Mutating a minibinder against an HPF/RaiA family protein

The target is an HPF/RaiA family ribosome-associated protein from Acetobacteraceae, possibly a single domain of it: MQVQVNTDNDTNGSAALVERVQEKVEGQLGRFAQHLTRVEVHINDVNAEKGGTDKRCMIEARPSNAKPMAVTHEADTVKQALLGALQKASRQLDSALGKRMDRKGAESIRAHDPG

The starting binder is: QLEKLLKKVEKLEKEYLKEFETLYKEGKISKDEKAVYKAKMYIFYNAIKKGKNYKELLERYAKDYPVFREFYKEFKKIQ

The predicted pose of the binder on its target:
Amino acid sequence: MQVQVNTDNDTNGSAALVERVQEKVEGQLGRFAQHLTRVEVHINDVNAEKGGTDKRCMIEARPSNAKPMAVTHEADTVKQALLGALQKASRQLDSALGKRMDRKGAESIRAHDPG
Amino acid sequence: QLEKLLKKVEKLEKEYLKEFETLYKEGKISKDEKAVYKAKMYIFYNAIKKGKNYKELLERYAKDYPVFREFYKEFKKIQ
Repeated sequence: MQVQVNTDNDTNGSAALVERVQEKVEGQLGRFAQHLTRVEVHINDVNAEKGGTDKRCMIEARPSNAKPMAVTHEADTVKQALLGALQKASRQLDSALGKRMDRKGAESIRAHDPG
Repeated sequence: QLEKLLKKVEKLEKEYLKEFETLYKEGKISKDEKAVYKAKMYIFYNAIKKGKNYKELLERYAKDYPVFREFYKEFKKIQ
């Protein structure tokens, strides 16, 4: 599962932020990795006239051999926008892929290769 | 050059944002789909502004989302 992180400006695009975003994506969507070829994360500032929401996160998940699924979430901070969008993406993927994932819970644990 | 392109794209995007609102009111797309399409328009505009690979980006939109096919055709006319 490839994770791409894109931002609209340099202040949102630090290497530390990109790494944290990738870690959060793996933590929240990693259980779908067998079914996803790519996850794209887009984080941008929004024009919040009255305060409140200042960031938007769009997540586009691409299943193997299927059309992409995309969600958005707006919040005060990058972290809140990301986590909200990840929660929405997880719910949609669980709904779309949930029956396939049930077989995984009954199978033996896959051997982990540290290489 | 870039300034003229951005003004033309801004006008075109405004037309299609209105179209997305119409599709939503007609029940043809959801509120969430409308929000995603608006976000994609912003990402495309910003890609042009930054000199990034915006032509490839719009081609992917049109391939993945039928609502962007006419927008793609119109954009090609204004280059």

All structures and binding effects here are computed predictions, not experimental findings.

Is predicted binding worse or better with E33→Q/A35→D/E56→K? Better, and this variant becomes the running best. Binder positions 33, in helix 2, and 56, in helix 3, make no lasting target contact before or after, while position 35 only grazes the target's T72 as either alanine or aspartate. The contacts do not explain the gain, and no single mutation can be credited.

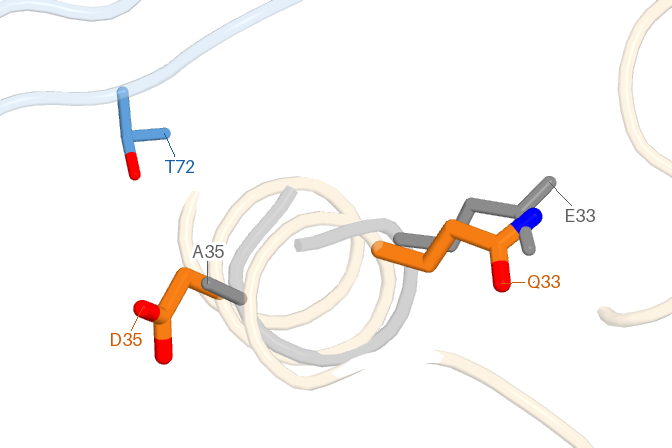
A35→D and E33→Q near the target's T72, with old side chains in gray, new ones in orange and target residues in blue. The close-ups each come from a single predicted structure, whose polar contacts are dashed; a bond that most other predictions lack is treated as absent in the text.

Good or bad for predicted binding: Y42→H? Neither, so tyrosine stays. In helix 2 of the binder, Y42 hydrogen-bonds to the target's D8 and rests against D8 and N44. Histidine does the same, and the binder's N46 picks up a hydrogen bond to D8. Either ring, with its hydrogen-bond donor, seems to suit this polar patch.

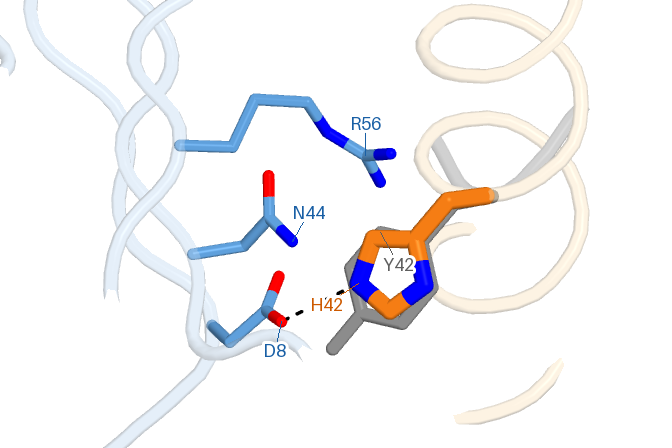
Y42→H with the target's D8, N44 and R56.

Would V36→K/Y42→H/Y65→L be expected to outcompete the running best? No, it would plausibly lose by a wide margin, and it has no reliable modelled pose. In the running best, V36 lies against the target's strand residues A70, V71 and T72, while the loop residue Y65 hydrogen-bonds to the target's E60 and touches P68. Lysine brings charge to a largely nonpolar contact, and leucine cannot hydrogen-bond. Since Y42→H is tolerated alone, suspicion falls on the other mutations or the combination.

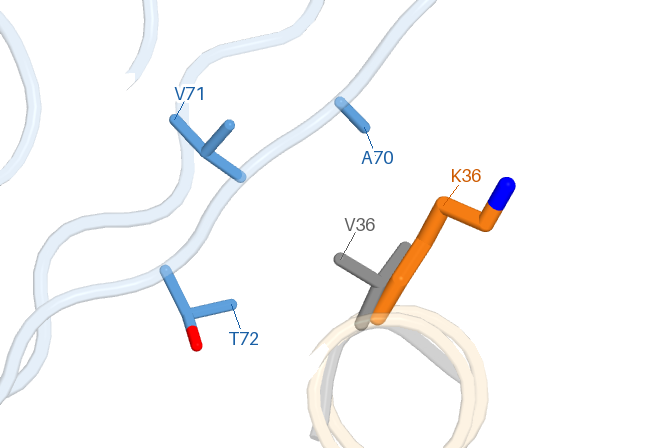
V36→K, overlaid on the earlier design's pose, with the target's A70, V71 and T72.

Is binding lost with Y42→W? Yes, it is predicted to decline, and the mutation is dropped. Tryptophan still contacts the target's D8 and N44, but the hydrogen bond to D8 disappears. Its larger ring probably cannot position a donor as tyrosine and histidine do.

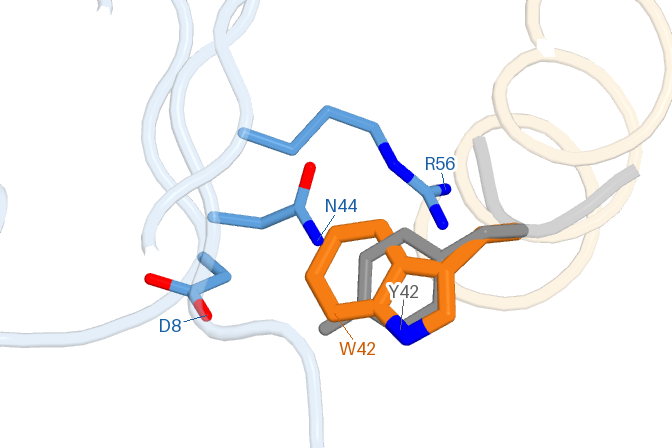
Y42→W with the target's D8, N44 and R56.

Does D32→S/I43→A/Y65→R weaken or strengthen predicted binding? It weakens it greatly, leaving no trustworthy pose. The binder's D32 has no stable contact to lose, but I43, in helix 2, sits against the target's H42 and M58. Alanine would remove much of that nonpolar contact, while arginine replaces the ring beside the target's E60 and P68. The loss at 43 is a plausible cause, though this round cannot isolate it.

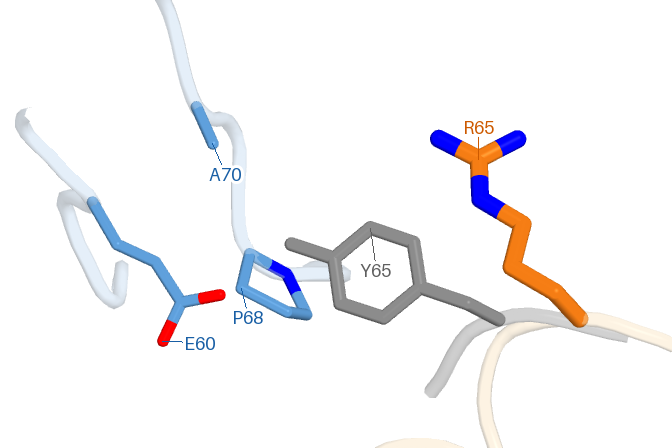
Y65→R, overlaid on the earlier design's pose, with the target's E60, P68 and A70.

Is predicted binding worse or better with D32→Q/N46→S/K52→N? Neither, and the running best stands. The binder's new Q32 reaches the target's V71 and hydrogen-bonds to Q92. Position 46 still only brushes the target's D8, and loop position 52 loses a faint contact with N6. These changes may matter little, or they may cancel out.

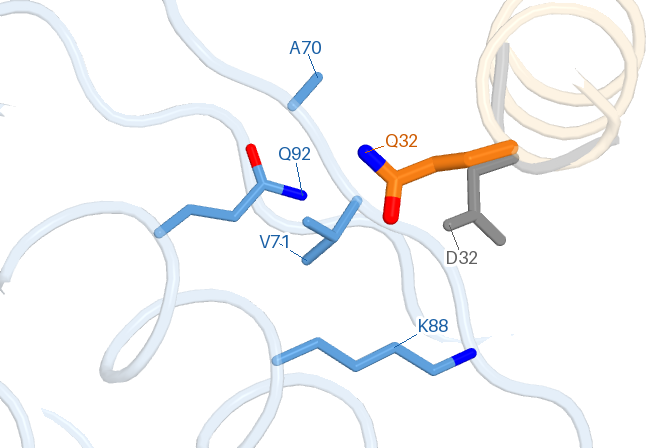
D32→Q with the target's A70, V71, K88 and Q92.

Good or bad for predicted binding: I43→M? Bad, so isoleucine remains. Methionine meets the same target residues, H42 and M58, but the binder's Y42 loses its hydrogen bond to the target's D8, and the binder's D64 comes near the like-charged target E60. The longer, more flexible side chain may shift how the binder sits.

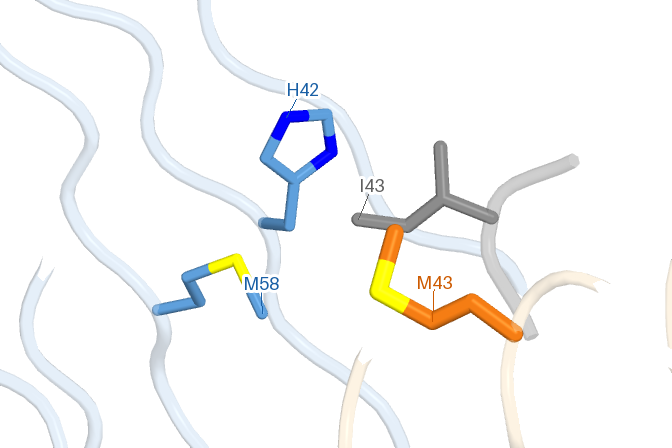
I43→M with the target's H42 and M58.

Would Y65→E be expected to outcompete the running best? Plausibly not; they look evenly matched, and tyrosine is kept. Glutamate gives up the contacts with the target's E60 and P68. Meanwhile the binder's R60 forms a salt bridge with E60, and the binder's D64 approaches that same acid. The new bridge may offset the losses, and Y65 appears dispensable when changed alone.

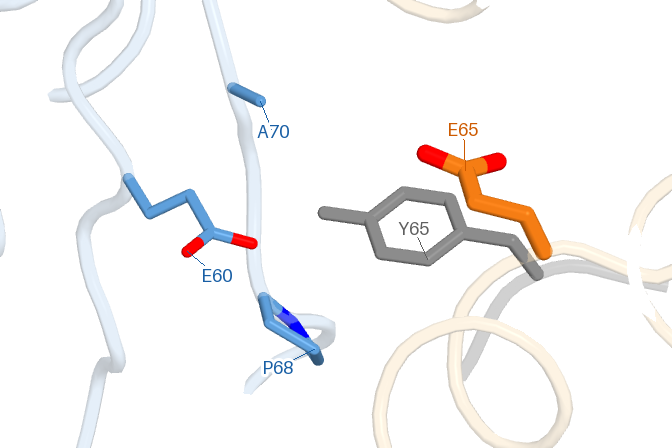
Y65→E with the target's E60, P68 and A70.

Is binding lost with V36→I? Yes, predicted binding declines, and valine stays. Isoleucine keeps the contact with the target's A70 but loses V71 and T72, and the binder's Y65 comes away from the target's P68. Even one extra carbon may be more than this spot comfortably holds.

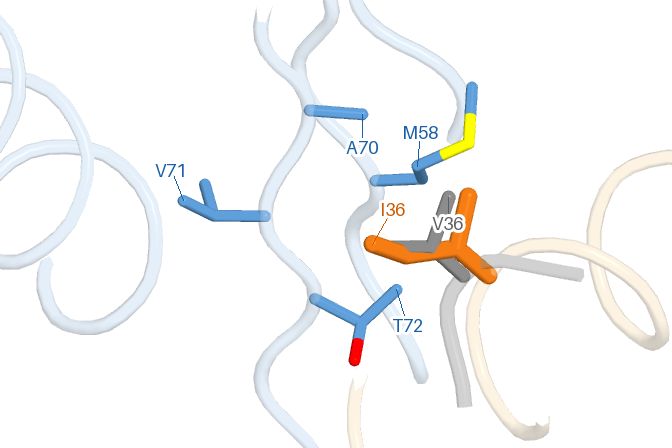
V36→I with the target's M58, A70, V71 and T72.

Does D64→S weaken or strengthen predicted binding? It weakens it, and is set aside. In helix 3 of the binder, D64 forms a salt bridge with the target's R62 and lies against P68. Serine keeps the P68 contact but has no charge for the bridge, and the binder's Y65 also leaves P68. Both losses may contribute.

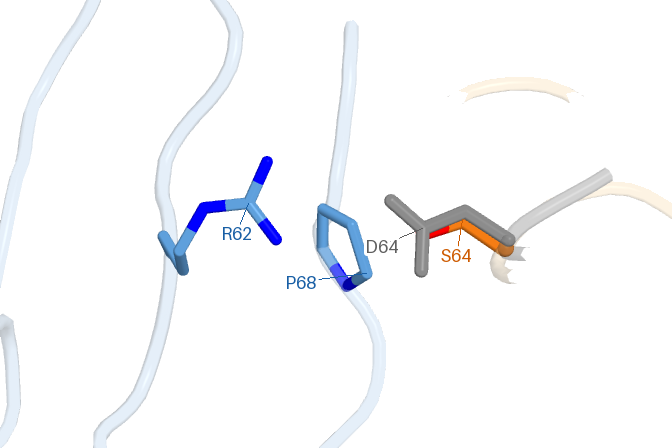
D64→S with the target's R62 and P68.

Is predicted binding worse or better with A39→F/Y42→R/D64→W? Far worse, so none is kept. In helix 2 of the binder, A39 nestles against the target's R56 and M58, and phenylalanine extends that contact to H42, N44 and C57. The binder's R42 forms a salt bridge with the target's D8. Its W64 touches the target's A66, K67 and P68 but gives up the bridge to R62, and its Y65 loses P68. The added bulk may spoil a close fit despite the broader contact, though the blame cannot be divided.

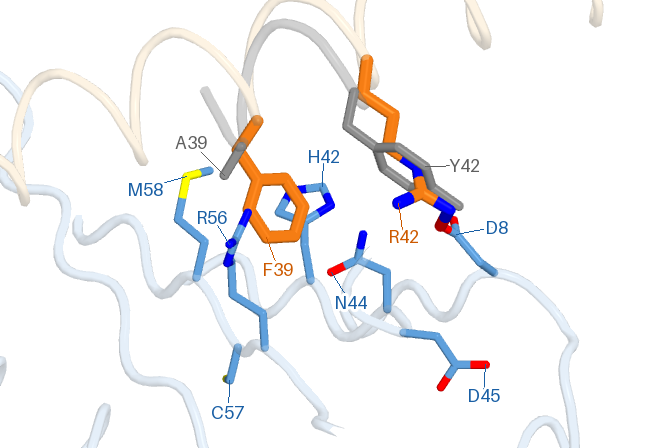
A39→F and Y42→R with the target's D8, H42, N44, D45, R56, C57 and M58.

Good or bad for predicted binding: D35→E/A39→N/I43→D? Very bad, and no dependable pose emerges. The binder's D35 has only a glancing contact with the target's T72, but A39 and I43 both rest on the target's M58. Burying an amide and an acid against methionine would likely cost water contacts with little in return, though neither mutation is tested alone.

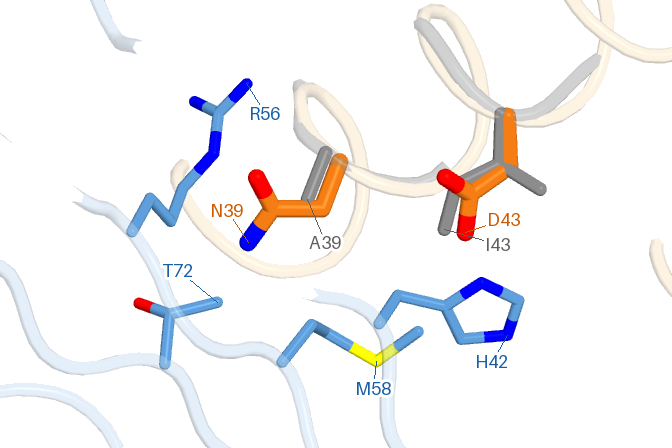
A39→N and I43→D, overlaid on the earlier design's pose, with the target's H42, R56, M58 and T72.

Would D64→E be expected to outcompete the running best? No, it would plausibly lose, so aspartate stays. Glutamate preserves the bridge to the target's R62 and the contact with P68, but comes close to the target's negative E60, and the binder's Y42 loses its hydrogen bond to D8. Taken with the serine result, this suggests that both charge and length matter here.

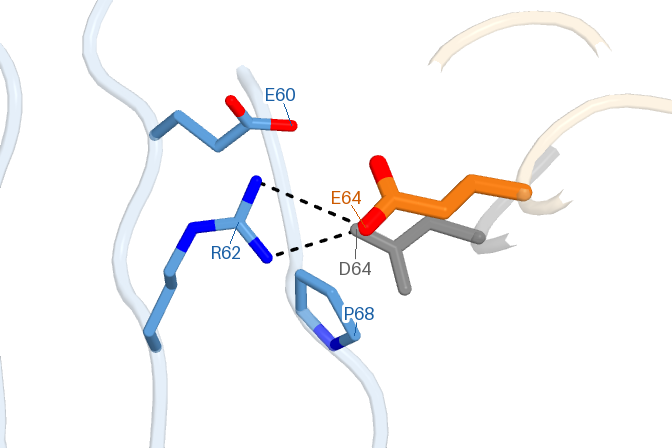
D64→E with the target's E60, R62 and P68.

Is binding lost with V36→M? Yes, it is predicted to fall sharply, and the mutation is discarded. Like isoleucine alone, methionine touches the target's A70 but loses V71 and T72. Both are nonpolar, so valine's advantage probably lies in its compact shape.

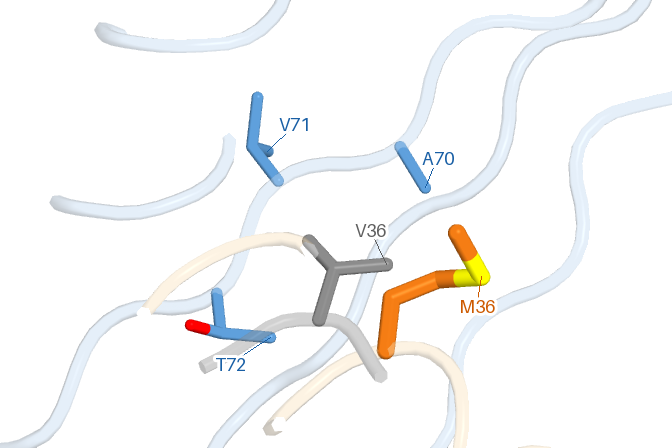
V36→M with the target's A70, V71 and T72.

Does V36→I/A39→Q/N46→M weaken or strengthen predicted binding? It weakens it severely, and the running best is unchanged. This time the binder's I36 retains the target's A70, V71 and T72. Its Q39 stays against R56 and M58 and adds hydrogen bonds to N44 and T72, while its M46 loses a slight touch on D8. These contacts do not explain the drop. Crowding is possible, since V36→I is unfavorable alone and position 39 also grows.

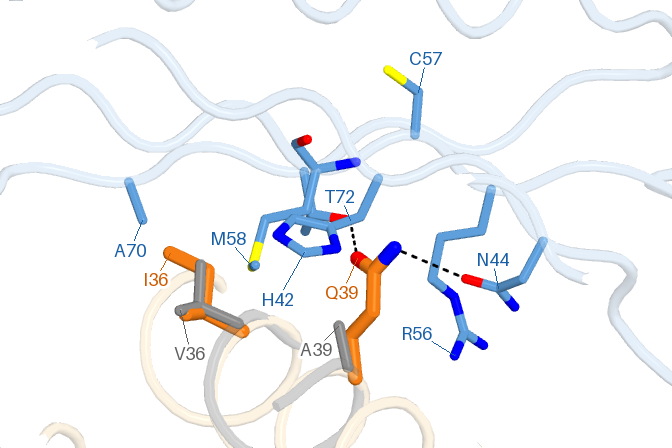
A39→Q and V36→I with the target's H42, N44, R56, C57, M58, A70 and T72.

Is predicted binding worse or better with K40→M? Better, and it becomes the running best. In helix 2 of the binder, K40 forms a salt bridge with the target's E60, whereas methionine lies against the target's M58. The binder's R60 takes over the bridge to E60 and no longer sits near the target's like-charged R38, although the binder's D64 moves close to E60. The likely benefit is nonpolar contact gained while E60 still has a partner.

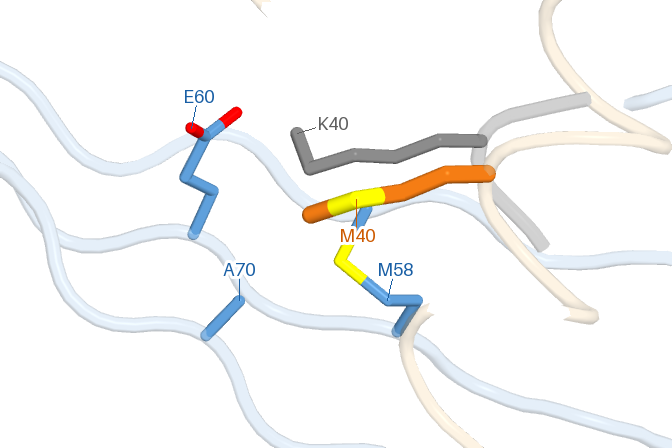
K40→M with the target's M58, E60 and A70.

The best design overall carries E33→Q/A35→D/K40→M/E56→K. It is predicted to bind better than the starting binder, with a confidently modelled interface: QLEKLLKKVEKLEKEYLKEFETLYKEGKISKDQKDVYKAMMYIFYNAIKKGKNYKKLLERYAKDYPVFREFYKEFKKIQ

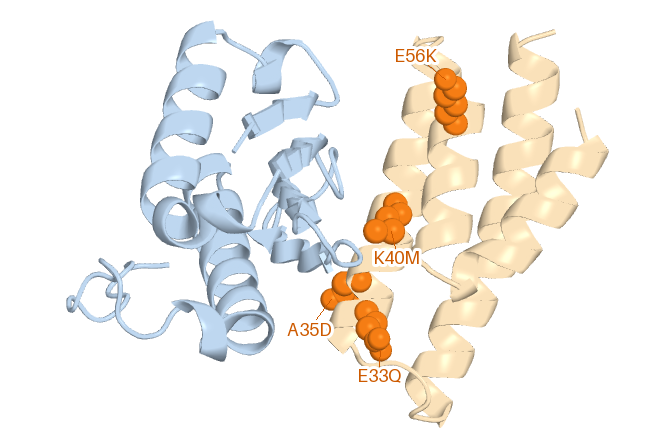
The whole final complex, with the target in pale blue, the binder in pale orange and side chains that differ from the start as orange spheres.

The predictions favor a binder whose helix 2 fits closely against the target's strands. They favor compact valine at binder position 36 against the target's A70, V71 and T72, and nonpolar A39, M40 and I43 around the target's M58, although the case for alanine rests on combined mutations. Binder position 42 suits tyrosine or histidine, which can hydrogen-bond to the target's D8.

Charged residues appear useful around this core. In the final model, the binder's R60 pairs with the target's E40 and E60, its D32 pairs with K88, and its K50 hydrogen-bonds to the backbone of T7. Aspartate is preferred over serine or glutamate at binder position 64, though its bridge to the target's R62 is absent from the final model, and position 65 appears more forgiving.

The predictions argue against larger side chains at binder position 36, tryptophan at 42 and methionine at 43. Less certainly, they discourage bulky or polar residues at 39 and tiny or charged ones at 43. Additional contacts alone are no assurance of better predicted binding.